User: Which surface does this nanobody cover on its target, a NifU N-terminal domain-containing protein of the NIF FeS cluster assembly system from unclassified Candidatus Hydrogenedentes?

Target: MNYGSGVEKWVSKAHARKELDRVDGCFEGVNPVCGDSLRFEVKITEGRITGLRWKGYGCPPTLAAAEIITTLAEEKKITELSDITFERIFSELPNLPETSRHAVELALEVFQKAIGNILEGRHCAVTKNLGKLQ

Starting nanobody: QVQLVESGGGLVQAGGSLRLSCAASGFTDSVWRMEWYRQAPGKEREGVAGIFFLGHGTRYADSVKGRFTISRDNAKNTVYLQMNSLKPEDTAVYYCNVLEVNDSLDLERYWGQGTQVTVSA

This is the structural model for those sequences.
């Protein structure tokens, strides 16, 4: 299946990442429709993301979206993340099919919840129902 | 200072629709999340819907899922709650709130004054 050259570029970058030496917050999400899964792990020092790591199982667009988020968000303060939007990620994935929109949605939701767990003092969690109010 | 102004409440027959608005201003730090809560007479305030400003993400209480839709106009810093297929059980004062986050990762929650929604049988 052809996802465009952006997906290929970003997936190939993912092989170089080392595991974090400390994880301050994390979240793992699964899209029950397609079976894609993604986990983000975050290291925070003085309000800044000093390490961001993901592990994923699914289609290449999911992996690409996770890698784009990592590149954009690493070394930023939590208060500086407003530019990491759906549209910003899509701009890195030219010609991504509409049927692959869920990949970007999953990646953003998992990243946002990993950060939220740090902010709200929750342990790392796994949930299968990404739309539930919590 | 942070100000939240809700509007759009009123009286409606069961099965009807209302659209609530919450305009937010005066932030000194980043907005992390905007939410709608409601409180019926004699009950505790409960979460209804939420929207995250960091990226794509909405949340709904099970009792309103499929009937209510939260959305945001980033240009106006305003959040909306579209309420369809209203039931008498939805009668409550609806409150907007904002979670603000600072560089020290402290969360501060601000509440509006509320808007009354009354659904007649």

Model: It covers the target's helical face from E105 to E120 and neighbouring loops, including G47 and K77 to L81. Numbering is sequential along each chain, with no antibody scheme. All structures and binding outcomes here are computed rather than measured.

User: What does L105F in the binder's CDR3 do?

Model: Predicted affinity decreases. Leucine rests against the target's G47, I78 and L119, whereas the phenylalanine variant cannot be placed reliably. This hydrophobic patch may lack room for a rigid ring.

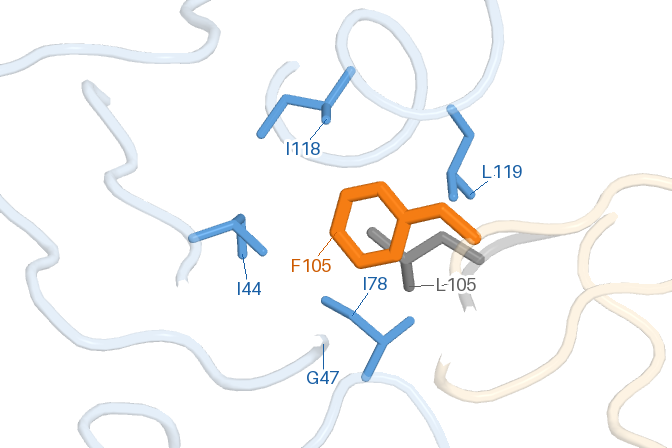
L105F near target I78 and L119, with the old side chain gray, the new one orange and target residues blue. Throughout, dashed lines are the polar contacts of just the one model drawn; the discussion ignores those that don't recur across predictions.

User: And S30A in CDR1?

Model: This variant is expected to be a stronger binder and becomes the running best. Alanine gives up serine's hydrogen bond to the backbone of target T79 but still touches that residue. Elsewhere, binder W32 gains a hydrogen bond to target E120, while binder L54 loses target F111. A small resettling may outweigh the lost hydroxyl.

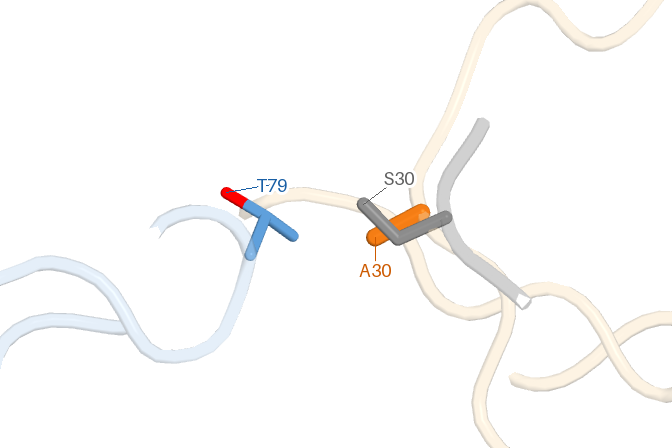
S30A beside target T79.

User: With A30 kept, what about L54Y in CDR2?

Model: The predicted effect is negative. Leucine meets the target's L81 and I115, and tyrosine leaves the binding arrangement uncertain. Its larger, polar-tipped ring probably fits poorly between these aliphatic neighbours.

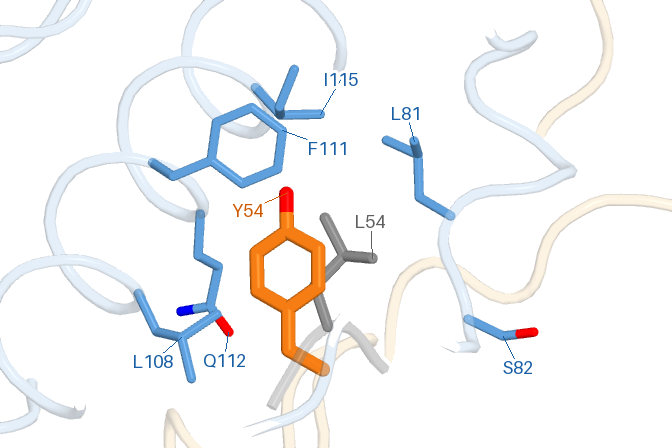
L54Y laid onto the earlier design's pose, near target L81, F111 and I115.

User: How does D103Q in CDR3 fare?

Model: Predicted affinity falls. Aspartate forms a salt bridge with target K77 and a hydrogen bond to target T79. Neutral glutamine touches and hydrogen-bonds to the lysine, but apparently does not make up for those two interactions.

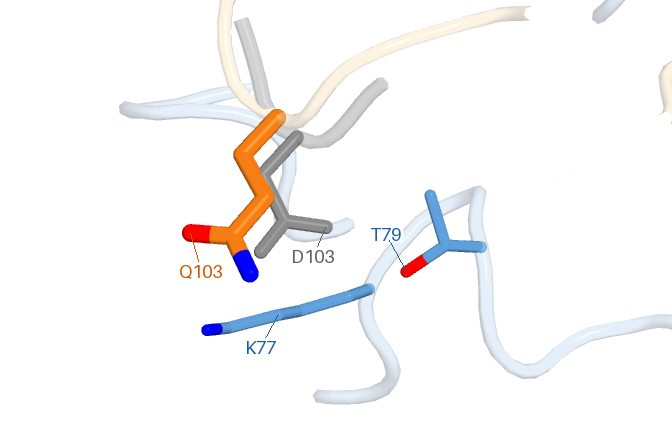
D103Q beside target K77 and T79.

User: What if F52L in CDR2 comes with D103Y?

Model: The variant is expected to be a much weaker binder. In the running best, F52 lies against target Q112, and D103 engages target K77 and T79. The pair yields no dependable model of the complex, and neither change can be blamed alone.

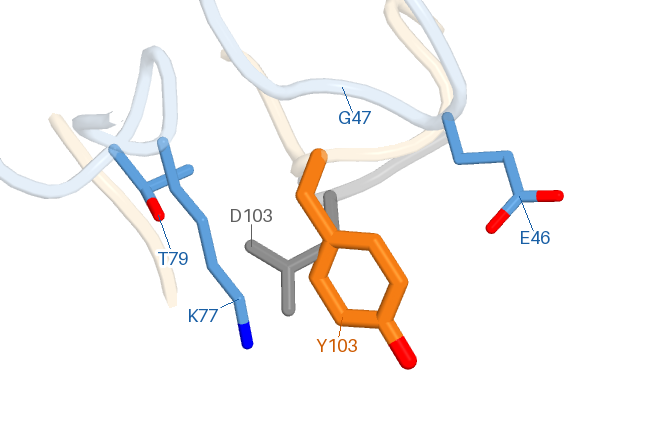
D103Y near target G47, K77 and T79.

User: What about F53L with L54G, both in CDR2?

Model: Predicted affinity decreases. Where F53 only grazes target S82, leucine contacts target L81 and S82, and its backbone hydrogen-bonds to target Q112. Glycine, however, loses the packing of binder L54 against target L81 and I115, and binder W32 loses its bond to target E120. The losses seem to outweigh the gains.

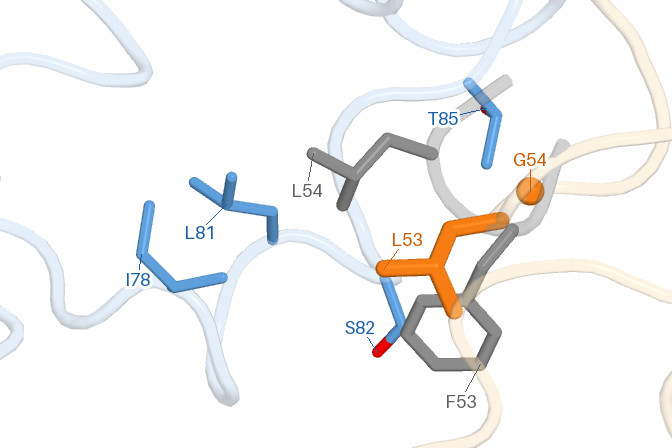
F53L and L54G near target L81, S82 and T85, with the old binder laid onto the new pose.

User: And F52W together with D103V?

Model: Predicted affinity increases, so both join A30 in the running best. Tryptophan keeps the contact with target Q112. Valine gives up aspartate's salt bridge and hydrogen bond but still leans on target K77, and its backbone bonds to that of target G47. Binder L54 regains target F111, and binder L105 trades target G47 for I44. Better packing may repay the lost charge pair, though neither change is isolated.

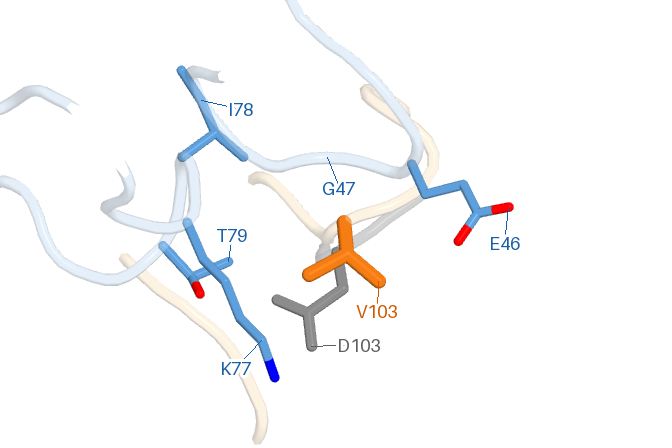
D103V near target G47, K77 and T79.

User: From there, what does L54S do?

Model: The predicted effect is strongly negative. Leucine touches the target's L81, F111, Q112 and I115, while the serine variant has no reliable placement. A small polar side chain probably cannot cover this largely hydrophobic patch.

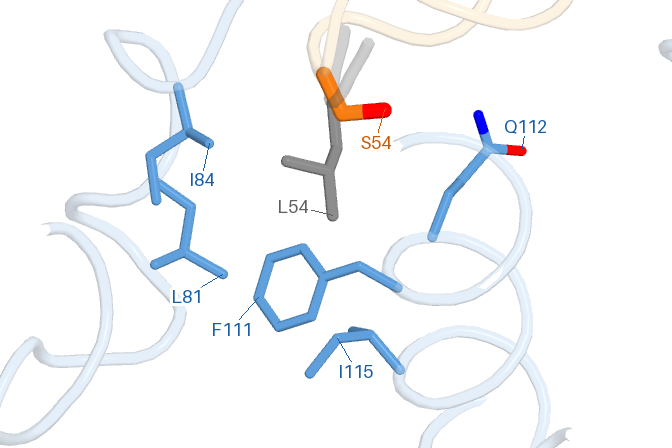
L54S laid onto the earlier design's pose, near target L81, F111 and I115.

User: How about F53Y?

Model: Predicted affinity drops sharply. Tyrosine sits more fully against target S82 than phenylalanine does, and the binder shifts on the target. Accommodating the hydroxyl may disturb the wider fit.

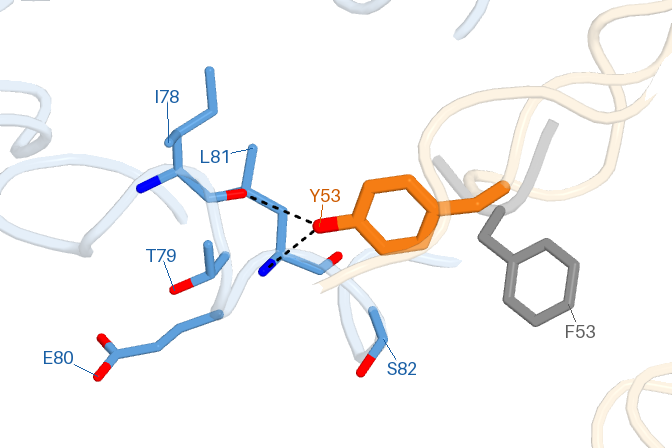
F53Y near target L81 and S82.

User: What happens with L105Y?

Model: A much weaker binder is expected. Leucine nestles among the target's I44, I78 and L119, and tyrosine gives no trustworthy bound structure. Together with L105F, this suggests that aromatic bulk does not suit the site.

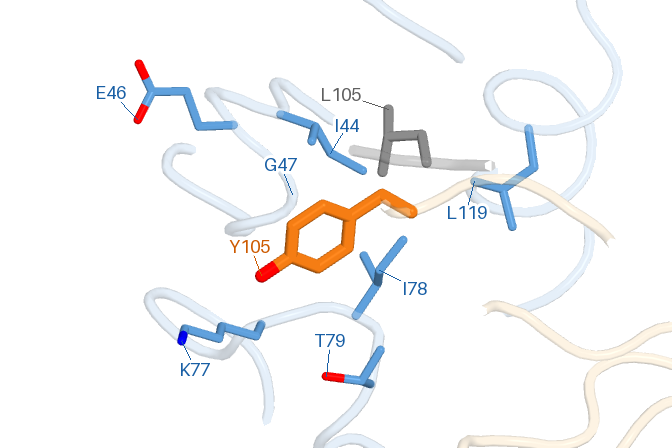
L105Y near target I44, I78 and L119.

User: How do F53D and L54I fare together?

Model: Predicted affinity is essentially unchanged, and the running best stays as it is. Aspartate rests on target S82, which phenylalanine only skims. Isoleucine keeps leucine's contacts with target L81, F111 and Q112 but not I115, and binder G55 gains a backbone hydrogen bond to the backbone of target I84. From this variant alone, the changes could each be neutral or could cancel out.

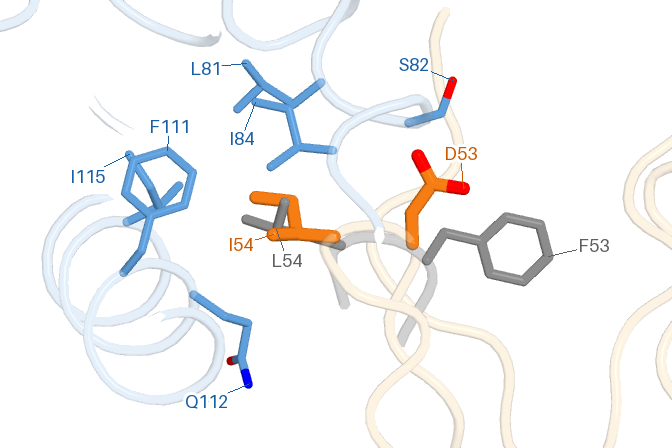
F53D and L54I near target L81, S82, I84 and F111.

User: And N102F with L105F in CDR3?

Model: Predicted affinity decreases greatly. Binder N102 just brushes target I78 and T79, binder L105 sits among target I44, I78 and L119, and with both replaced the binder's position is uncertain. L105F is unfavorable alone in the starting design, but the share due to N102F is unknown.

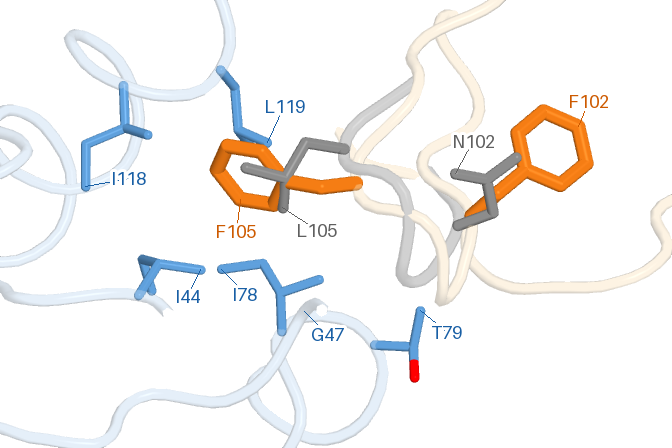
N102F and L105F near target I44, I78, T79 and L119.

User: What about F53L with L54V?

Model: This variant is expected to be a weaker binder. The new leucine lies more fully on target S82, while valine retains target L81, F111 and Q112 but no longer reaches I115. Binder G55 gains a backbone hydrogen bond with target I84, and binder W32 loses target G116. Binder R59 now touches target L133 but also comes close to target K113, another positive charge. That repulsion and valine's smaller surface may contribute, though the two changes cannot be separated.

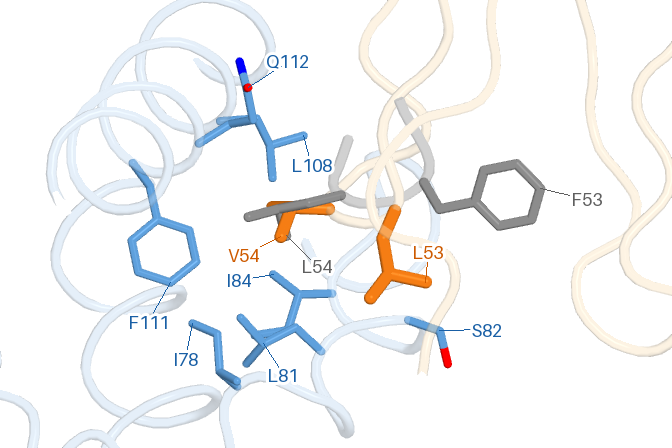
F53L and L54V near target L81, S82, F111 and Q112.

User: What does N102D do?

Model: The predicted effect is strongly negative. Asparagine and aspartate both make only glancing contact with target I78 and T79, so the contacts do not explain the drop. The side chains are similar in shape, which suggests that the added charge or the lost amide matters, perhaps to the conformation of CDR3.

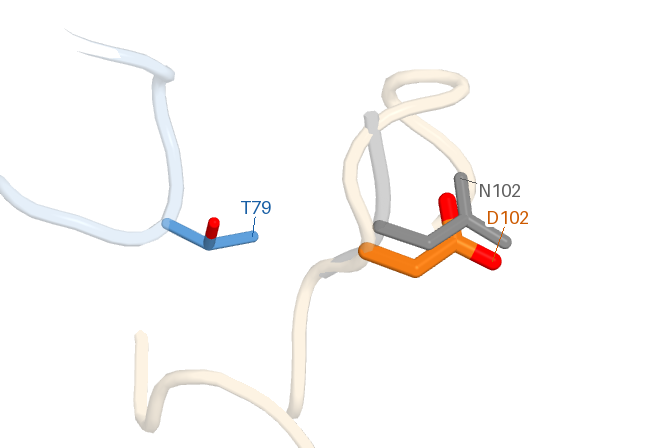
N102D beside target T79.

User: And G55L in CDR2?

Model: Predicted affinity falls steeply. Glycine lies just within reach of target I84 and L108, and the leucine variant cannot be positioned with confidence. There may be no room for a large side chain here, or the loop may need backbone angles that glycine adopts more easily.

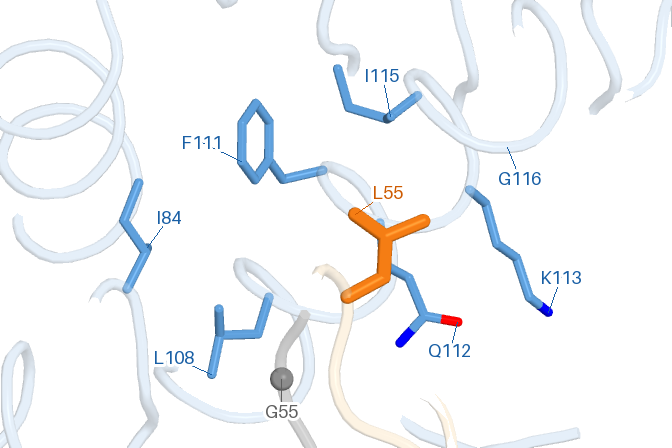
G55L laid onto the earlier design's pose, near target I84, L108 and Q112.

User: How does N102T fare?

Model: A weaker binder is expected. Threonine grazes target I78 and T79 much as asparagine does, but the neighbouring binder V103 loses its backbone hydrogen bond with target G47. Since a neutral replacement is also unfavorable, charge is unlikely to be the whole story, and asparagine may help hold the loop in shape.

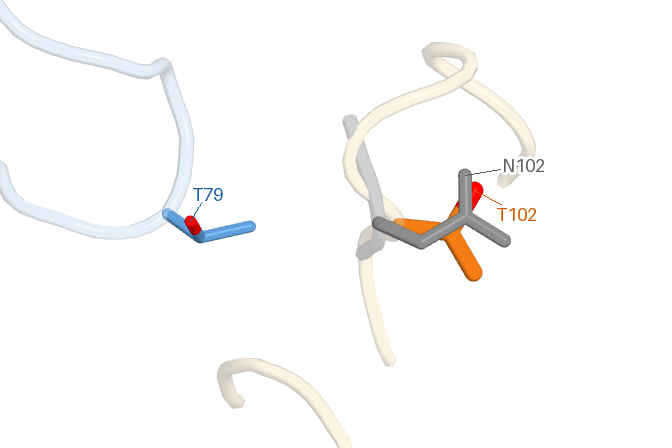
N102T beside target T79.

User: What about L54I on its own?

Model: Predicted affinity increases greatly, and this variant becomes the running best. Leucine contacts target L81, F111, Q112 and I115, whereas isoleucine keeps only L81, and the backbone of binder H56 gains a hydrogen bond to target Q112. The contacts alone hardly explain so large a gain, although isoleucine branches closer to the backbone and may settle CDR2 differently. The same change paired with F53D brings no net benefit, which suggests that aspartate at 53 cancels the gain.

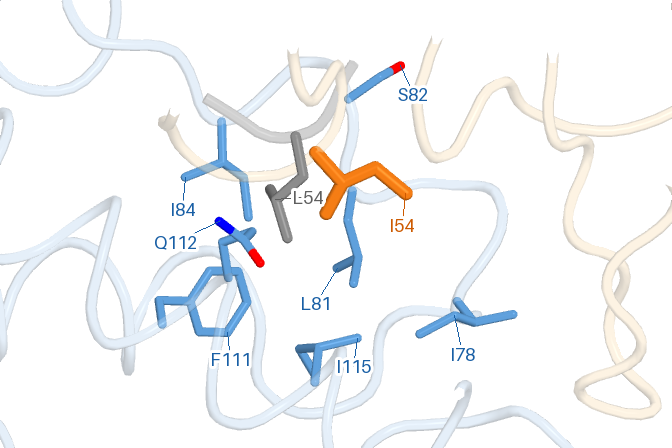
L54I near target L81, F111, Q112 and I115.

User: Which design is the best overall?

Model: It is the one carrying S30A, F52W, L54I and D103V. It is expected to be a much stronger binder than the starting nanobody, and its interface is modelled with confidence.

Final nanobody: QVQLVESGGGLVQAGGSLRLSCAASGFTDAVWRMEWYRQAPGKEREGVAGIWFIGHGTRYADSVKGRFTISRDNAKNTVYLQMNSLKPEDTAVYYCNVLEVNVSLDLERYWGQGTQVTVSA

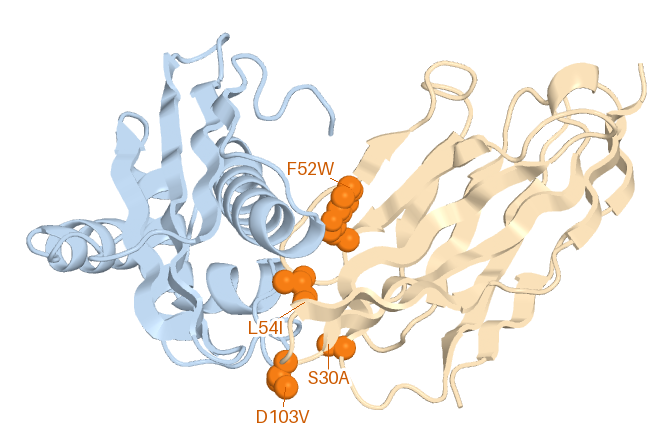
The whole final complex, with the target pale blue, the binder pale orange and the side chains that differ from the start as orange spheres.

User: What does this target want from a binder?

Model: The predictions favor closely sized hydrophobic side chains, supported by a few polar links. In CDR1, W32 lies along target Q112, I115, G116 and L119 and hydrogen-bonds to target E120, which also forms a salt bridge with binder R33. Neither binder position is varied, so alternatives are untested. At binder position 30, alanine is preferred to serine against target T79.

In CDR2, W52 and the backbone of H56 hydrogen-bond to target Q112. Binder position 54 does best with isoleucine against target L81, while tyrosine and serine there lower predicted affinity. In CDR3, V101, L105 and L107 gather around target L119, with leucine at 105 also meeting target I44 and I78. Aromatic rings at 105 are best avoided. Valine at 103 is favored in combination with W52, so the salt bridge to target K77 appears dispensable in that setting, though glutamine alone is a poorer substitute for aspartate.

The predictions also favor keeping binder F53, G55 and N102. They scarcely touch the target, yet no variant replacing them improves on the running best, so light contact is no sign that a position is free to change.